The site on this Propionibacteriaceae nucleotidyltransferase family protein posed a mixed chemical problem. An arginine-bearing loop ran into a helix where a tryptophan sat among acidic residues, so a binder had to accommodate a large aromatic ring, exposed backbone and charges of both signs within a short stretch.

Target sequence: MDATLLADIDRRAAIEATSRSSVIRAALQAYLAGAPRGVLKISADSLRRIAEIGDRYGLASLEVFGSVAAGTATPASDVDLLYELRPGRRLGWEIEDLTAELAEVFGRPVDLVARTALHPRLKDAVLNQAQAIYAT

Starting antibody Fv: VH: EVQLVESGGGLVQPGGSLRLSCAASGFTLSNAFDNWVRQAPGKGLEWVANIQPRYGMIYYVDSVRGRFTISRDNAKNSLYLQMNSLRAEDTAVYYCAREESRRVRGPLIISAYWGQGTLVTVSS VL: DIQMTQSPSTLSASVGDRVTITCRASQSIKDYLAWYQQKPRKAPKLLIYKASNLQSGVPSRFSGSGSGTEFTLTISSLQPDDFATYYCQQLYDGPLTFGGGTKVEIK

The two are predicted to dock like this:
Amino acid sequence: MDATLLADIDRRAAIEATSRSSVIRAALQAYLAGAPRGVLKISADSLRRIAEIGDRYGLASLEVFGSVAAGTATPASDVDLLYELRPGRRLGWEIEDLTAELAEVFGRPVDLVARTALHPRLKDAVLNQAQAIYAT
Amino acid sequence: EVQLVESGGGLVQPGGSLRLSCAASGFTLSNAFDNWVRQAPGKGLEWVANIQPRYGMIYYVDSVRGRFTISRDNAKNSLYLQMNSLRAEDTAVYYCAREESRRVRGPLIISAYWGQGTLVTVSS
Amino acid sequence: DIQMTQSPSTLSASVGDRVTITCRASQSIKDYLAWYQQKPRKAPKLLIYKASNLQSGVPSRFSGSGSGTEFTLTISSLQPDDFATYYCQQLYDGPLTFGGGTKVEIK
Repeated sequence: MDATLLADIDRRAAIEATSRSSVIRAALQAYLAGAPRGVLKISADSLRRIAEIGDRYGLASLEVFGSVAAGTATPASDVDLLYELRPGRRLGWEIEDLTAELAEVFGRPVDLVARTALHPRLKDAVLNQAQAIYAT
Repeated sequence: EVQLVESGGGLVQPGGSLRLSCAASGFTLSNAFDNWVRQAPGKGLEWVANIQPRYGMIYYVDSVRGRFTISRDNAKNSLYLQMNSLRAEDTAVYYCAREESRRVRGPLIISAYWGQGTLVTVSS
Repeated sequence: DIQMTQSPSTLSASVGDRVTITCRASQSIKDYLAWYQQKPRKAPKLLIYKASNLQSGVPSRFSGSGSGTEFTLTISSLQPDDFATYYCQQLYDGPLTFGGGTKVEIK
């Protein structure tokens, strides 16, 4: 395993306050399973609120990944969301209000990640784990 | 107290390159809008580029797209601007500016920090 | 790109005057507008964020209003420390453009 990949794994482990081996294990489990083991449980009311938010901010897609998608989330876990914007849409400070509105829906902090910002070496694992909660 | 210190300005010939650095002290950079703003002598402010919070989008003003690259190193609390193919019209004082946002209860609170600027002169 | 038009470009006023500076956006930016003060050879200082929110440490004689495309910075009673150049900036959509500036000069 090369040093660049290990550094990226260590960066993820630090973000999630866990160990290197836990990150590697979770990634391998997601890859081998083809999908996360956890059932994504979001109420119909929450999905309706997310759709209204997505339409207002010009999102093309919104997906859950990380511990919530994998079924390993605790009450202290942040919600990791992967987003894409509709063509031509760009966000300034508006991204702060978007984040706050989504956090209201989930009842806890939200981390927004642009799909284009995913590290290439982690991309397949994250996208295989990700579960769509909004799409146009 | 957060402080921003720019460095790397100087005199360079047209077509040359410079790398500006902005070191932040007193805070991590993980949830901030980081910007470069420039001001030509006797002129107004011009926004140049930014990086949005966390792993967000990067935007550039059209006049520098393809020539300038903004980057951020969270481990070093530093913001960078790599400037290539410099032109006379890039002559300006370059400011780094950081806008941090917080929301505890109620409205969004913004804290804005600016460096003192670094002069870039592009002249033959 | 969103164009920001400030008016007036220069304003002469006396201590105690009520001063009003306007900023117009070429399209709606909702309330994503900031106002800055800049003195010669100094970095800009944030006065107002999100159109109307006064930054901590900024005197209460400063106020901001507006939404959509038209915004106003008001100084209720001009003080000697307020002679400076003022800029608006839209923070809605990249590129995050500044207005052209308004220089407030002593009459």

All structures and effects on binding came from computation, not experiment. Numbering is sequential along each chain, and binder residues are labelled heavy or light. In the starting model, both chains surrounded target Trp93, while the light chain also reached target Arg90, Glu94 and Asp97. Each step mutated the running best.

In the first step, heavy M57F with light Y32N appeared, in the model, to leave the binder far worse at binding. Heavy Met57 had rested on target Ala114, and light Tyr32 had lain against target Trp93, Glu94 and Asp97, hydrogen-bonding to the last. The variant could not be placed reliably. Losing the broad tyrosine ring was a plausible cause, although the rigid phenylalanine could also have contributed.

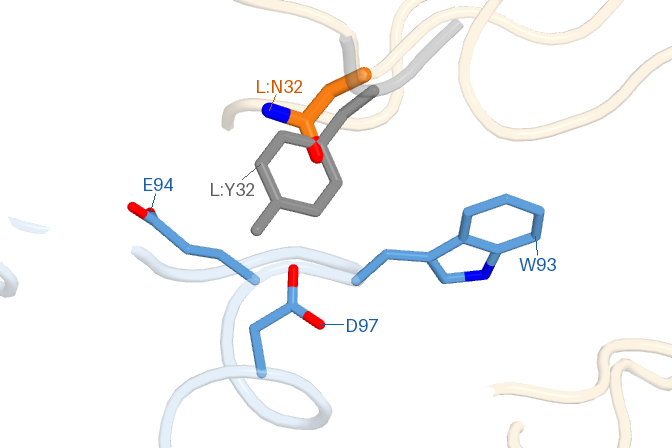
Light Y32N, laid onto the earlier pose near target Trp93, Glu94 and Asp97, with the old side chain gray, the new one orange and target residues blue. Here and below, any dashes link polar atoms that lie close in one sampled model; some don't hold up in repeat predictions, and the text doesn't count them.

The predicted affinity conferred by heavy F33Y and light K50T roughly equalled that of the running best. Heavy Tyr33 gained a hydrogen bond to target Glu96 but no longer touched target Gly92. Light Thr50 gave up the salt bridge to target Asp97, and heavy Glu99 lost its hydrogen bond to target Trp93. Gains and losses may have cancelled, and neither mutation was kept.

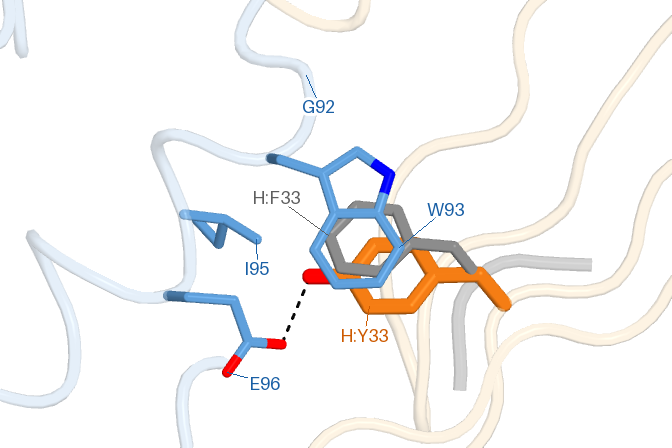
Heavy F33Y beside target Gly92, Trp93, Ile95 and Glu96.

Once light K50W and G94T were in the sequence, expected affinity was much lower. Light Lys50 had paired with target Asp97, and the backbone of light Gly94 had bonded to target Arg90. No dependable pose emerged. Since the previous step had tolerated losing the lysine, tryptophan bulk or a branched residue in place of flexible glycine seemed likelier causes.

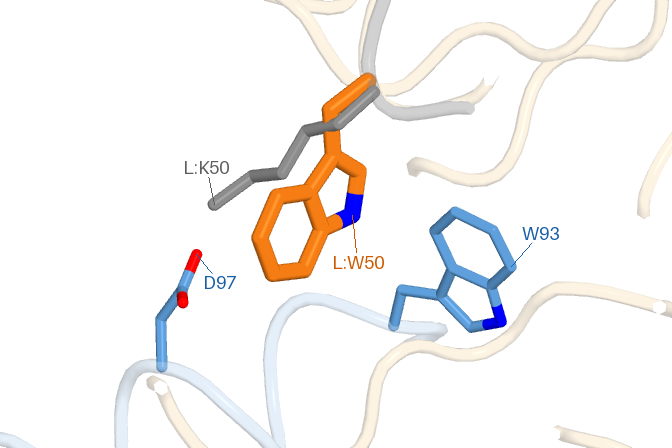
Light K50W, laid onto the earlier pose near target Trp93 and Asp97.

Carrying heavy Y59H, the binder formed a weaker predicted interaction than the running best. In CDR-H2, heavy Tyr59 had packed against target Arg90 and hydrogen-bonded to the backbone of target Leu91. The histidine variant's placement was uncertain, but its shorter ring probably could not serve both roles.

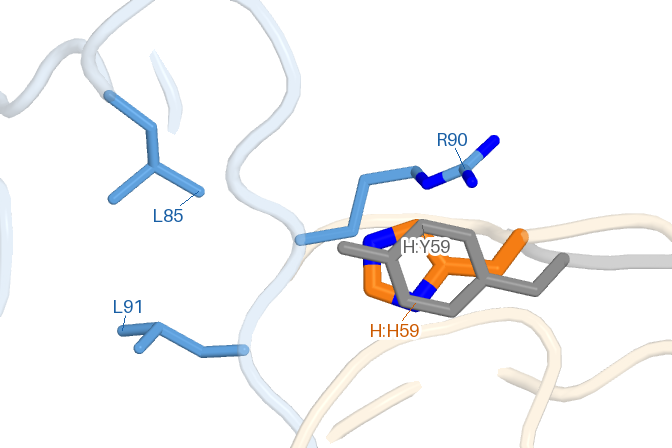
Heavy Y59H near target Leu85, Arg90 and Leu91.

Heavy M57L made modelled binding essentially no different. Leucine sat against target Ala114 as methionine had, suggesting that either hydrophobic side chain sufficed in this pose. The starting design remained the running best.

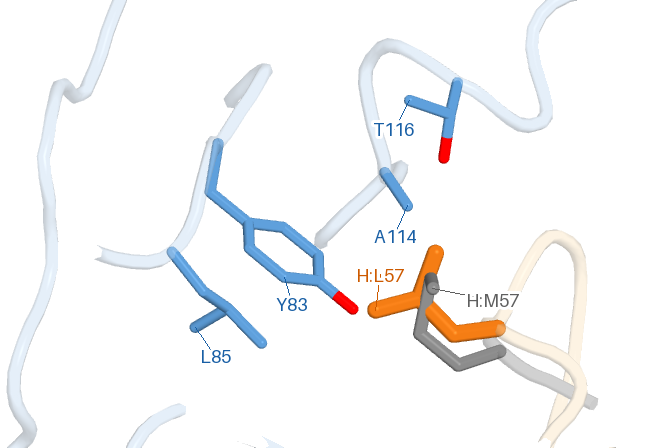
Heavy M57L near target Tyr83, Leu85, Ala114 and Thr116.

Computation placed heavy M57A with heavy S101H about level with the running best. Alanine only grazed target Ala114 and its neighbours. In CDR-H3, heavy His101 traded serine's hydrogen bond to target Glu96 for packing on target Trp93, while still touching the glutamate. Neither original contact appeared essential, though compensation was possible, and the pair was dropped.

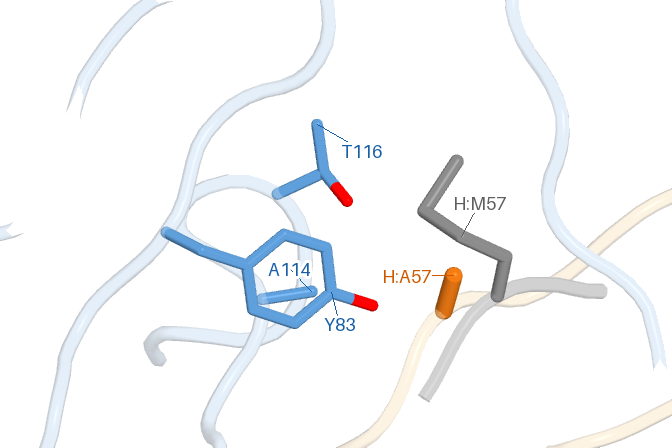
Heavy M57A near target Tyr83, Ala114 and Thr116.

In the model, heavy I110N with light Y49L left the binder no better or worse at binding. Both positions, in CDR-H3 and the light framework respectively, still packed against target Trp93, although heavy Ser101 and light Gly94 lost their hydrogen bonds to the target. This side of the tryptophan apparently tolerated varied side chains. Neither mutation was retained.

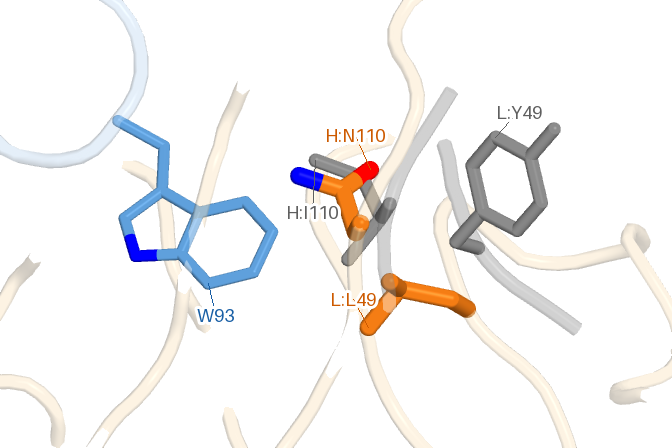
Heavy I110N and light Y49L around target Trp93.

The predicted affinity conferred by heavy Q52N and light P95K exceeded that of the running best, and both were carried forward. The shorter heavy Asn52 lost glutamine's hydrogen bond to the target Leu91 backbone, while light Lys95 packed against target Arg90, which proline had only brushed, despite their like charges. These contacts hardly explained the gain. A shift of heavy Tyr55 may have done so: it now bonded through its backbone to target Tyr83, packed on target Ile95 and hydrogen-bonded to target Glu96. Neither mutation could be credited alone.

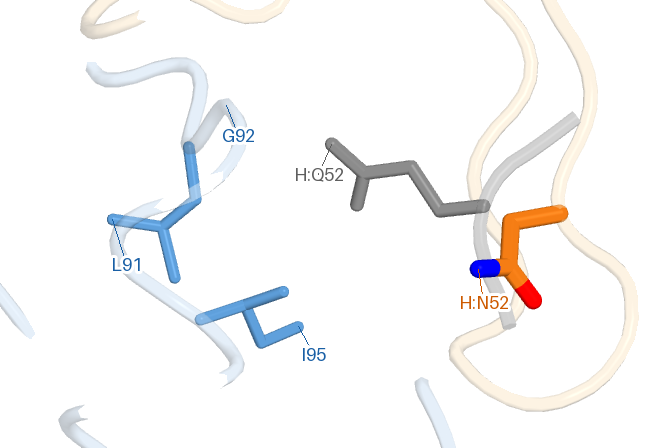
Heavy Q52N near target Leu91, Gly92 and Ile95.

With heavy Y55R in the sequence, expected affinity was about unchanged. Arginine kept the backbone bond to target Tyr83 and replaced tyrosine's packing on target Ile95, Glu96 and Leu112 with salt bridges to target Glu96 and Asp111 and a bond to the Leu112 backbone. Charge pairing seemingly offset the lost ring, and tyrosine stayed.

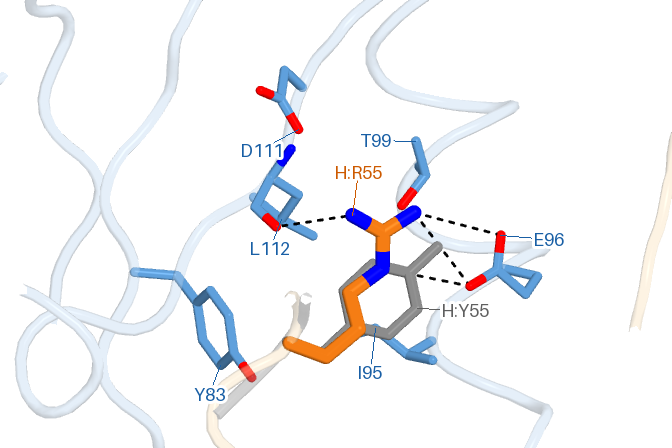
Heavy Y55R near target Tyr83, Ile95, Glu96, Asp111 and Leu112, with the old binder laid onto the new pose.

Carrying heavy Y55P and light Y92D, the binder formed a far weaker modelled interaction. Proline, which lacks a backbone NH, lost the bonds to target Tyr83 and Glu96 and made only marginal contact. In CDR-L3, light Asp92 kept the backbone bond to target Gly92, but lost tyrosine's contacts with target Arg89 and put a negative charge beside target Glu94. Either change could have been costly.

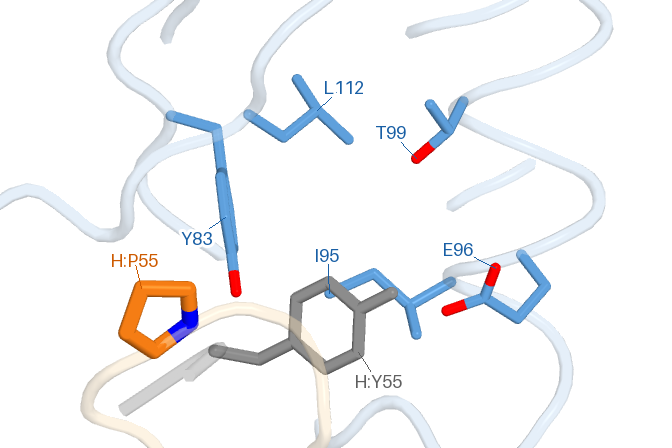
Heavy Y55P near target Tyr83, Ile95, Glu96 and Leu112.

Heavy M57L, tried again on the new background, made predicted binding stronger and was kept. Methionine had by now moved onto target Gly92 and Ile95, whereas leucine only skimmed target Tyr83, Leu91 and Ile95. Heavy Phe33 regained contact with target Gly92, and light Lys50 lost its salt bridge. Leucine may have left room for better packing nearby, though the contacts did not settle this. Its earlier neutral result showed that the effect depended on context.

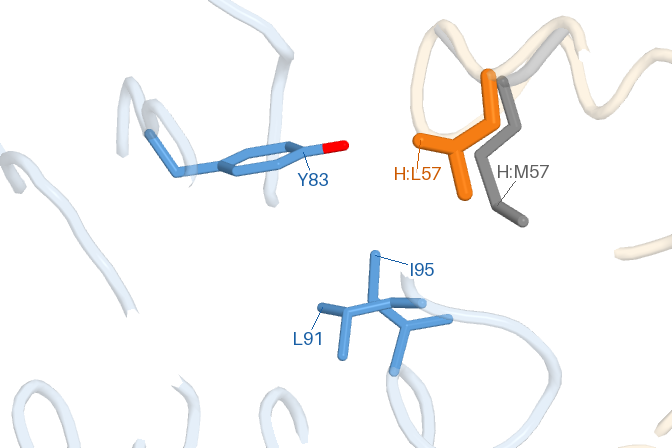
Heavy M57L near target Tyr83, Leu91 and Ile95, with the old binder laid onto the new pose.

Computed binding for heavy F33K with light L91M fell below the running best. Light Met91 preserved leucine's packing and backbone bond with target Trp93. Heavy Lys33, in CDR-H1, still touched the tryptophan but lost target Gly92, and heavy Asn31 lost its bond to target Glu96. Replacing a flat ring with a flexible, charged chain was the likelier, though unisolated, cause.

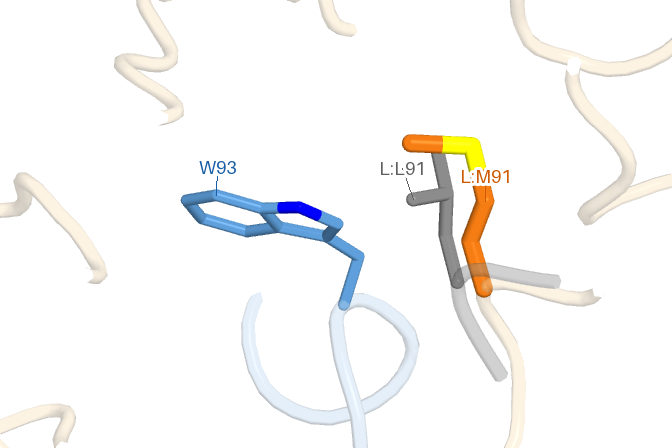
Light L91M beside target Trp93.

Heavy S101G with light L91N appeared, in the model, to leave the binder better at binding, and both were adopted. Glycine largely gave up serine's packing on target Trp93, while asparagine retained leucine's packing and backbone bond there. Nearby salt bridges changed partners: heavy Arg103 moved from target Asp97 to Glu96, and light Lys30 from target Glu94 to Asp97. Light Tyr32 also gained packing on target Asp97. The smaller side chains may have allowed this rearrangement.

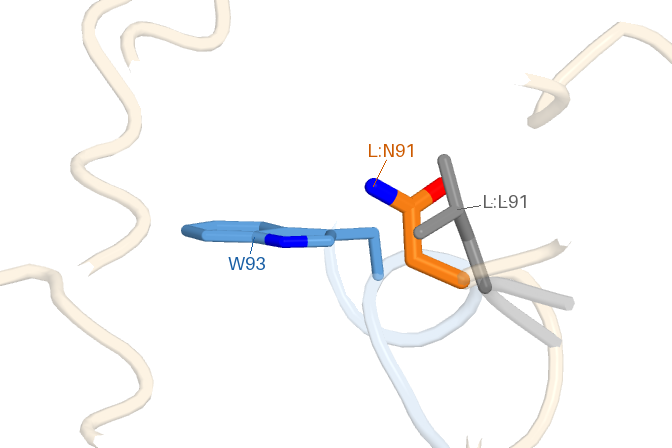
Light L91N beside target Trp93.

The predicted affinity conferred by heavy E99M about equalled that of the running best. Methionine lost glutamate's hydrogen bond and most of its packing with target Trp93, and heavy Arg103 lost its salt bridge. Heavy Leu108 moved against the tryptophan, perhaps compensating. Glutamate was retained.

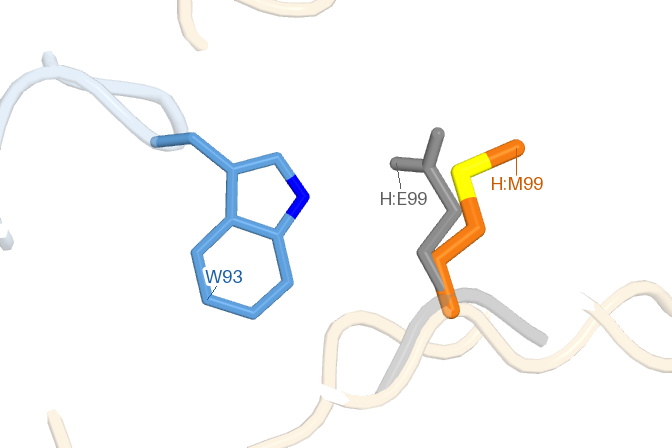
Heavy E99M beside target Trp93.

Once heavy L57M and G101S restored the original residues, expected affinity was lower. Methionine packed on target Leu91 and serine on target Trp93, yet the backbone bonds from heavy Tyr55 to target Tyr83 and from light Tyr92 to target Glu94 disappeared, as did the heavy Arg103 salt bridge. Closer local contact apparently came at the expense of neighbouring interactions, although the two reversions were not separated.

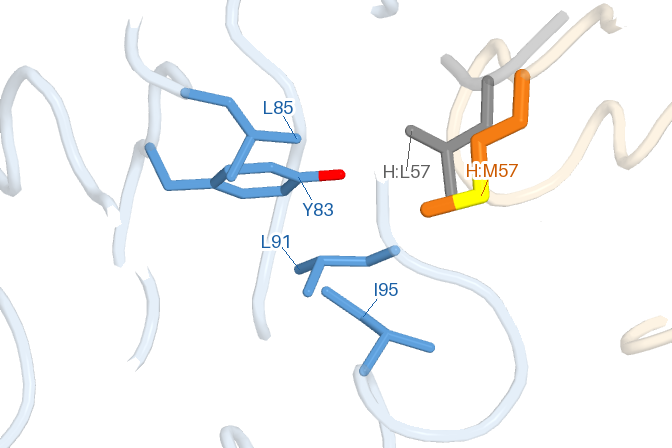
Heavy L57M near target Tyr83, Leu85, Leu91 and Ile95.

The best design overall carried heavy Q52N, M57L and S101G with light L91N and P95K. It had a confidently modelled interface and was predicted to bind far better than the start.

Final sequence: VH: EVQLVESGGGLVQPGGSLRLSCAASGFTLSNAFDNWVRQAPGKGLEWVANINPRYGLIYYVDSVRGRFTISRDNAKNSLYLQMNSLRAEDTAVYYCAREEGRRVRGPLIISAYWGQGTLVTVSS VL: DIQMTQSPSTLSASVGDRVTITCRASQSIKDYLAWYQQKPRKAPKLLIYKASNLQSGVPSRFSGSGSGTEFTLTISSLQPDDFATYYCQQNYDGKLTFGGGTKVEIK

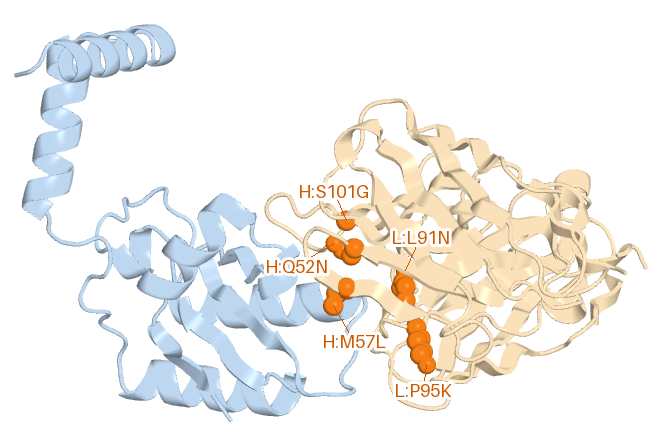
The final complex, with the target pale blue, the binder pale orange and side chains that differ from the start as orange spheres.

Overall, the predictions favored enclosing target Trp93 with aromatic residues at heavy 33 and light 32, while light 91 and 92 bonded to the target backbone from Gly92 to Glu94. They favored tyrosine at heavy 59 against target Arg90 and Leu91, and a long, hydrogen-bonding side chain, tyrosine or arginine, at heavy 55 toward target Glu96. In the best model, heavy Arg103 and light Lys30 met the acidic helix, and light Asp93 paired with target Arg90. Leucine suited heavy 57 in the later pose, and glycine at heavy 101 and asparagine at light 91 were favored as a pair, as were asparagine at heavy 52 and lysine at light 95.

The clearest substitution to avoid was histidine at heavy 59. Paired mutations also argued, less directly, against proline at heavy 55, an acid at light 92 facing target Glu94, lysine at heavy 33, loss of the light Tyr32 ring, and added bulk at light 50 or 94.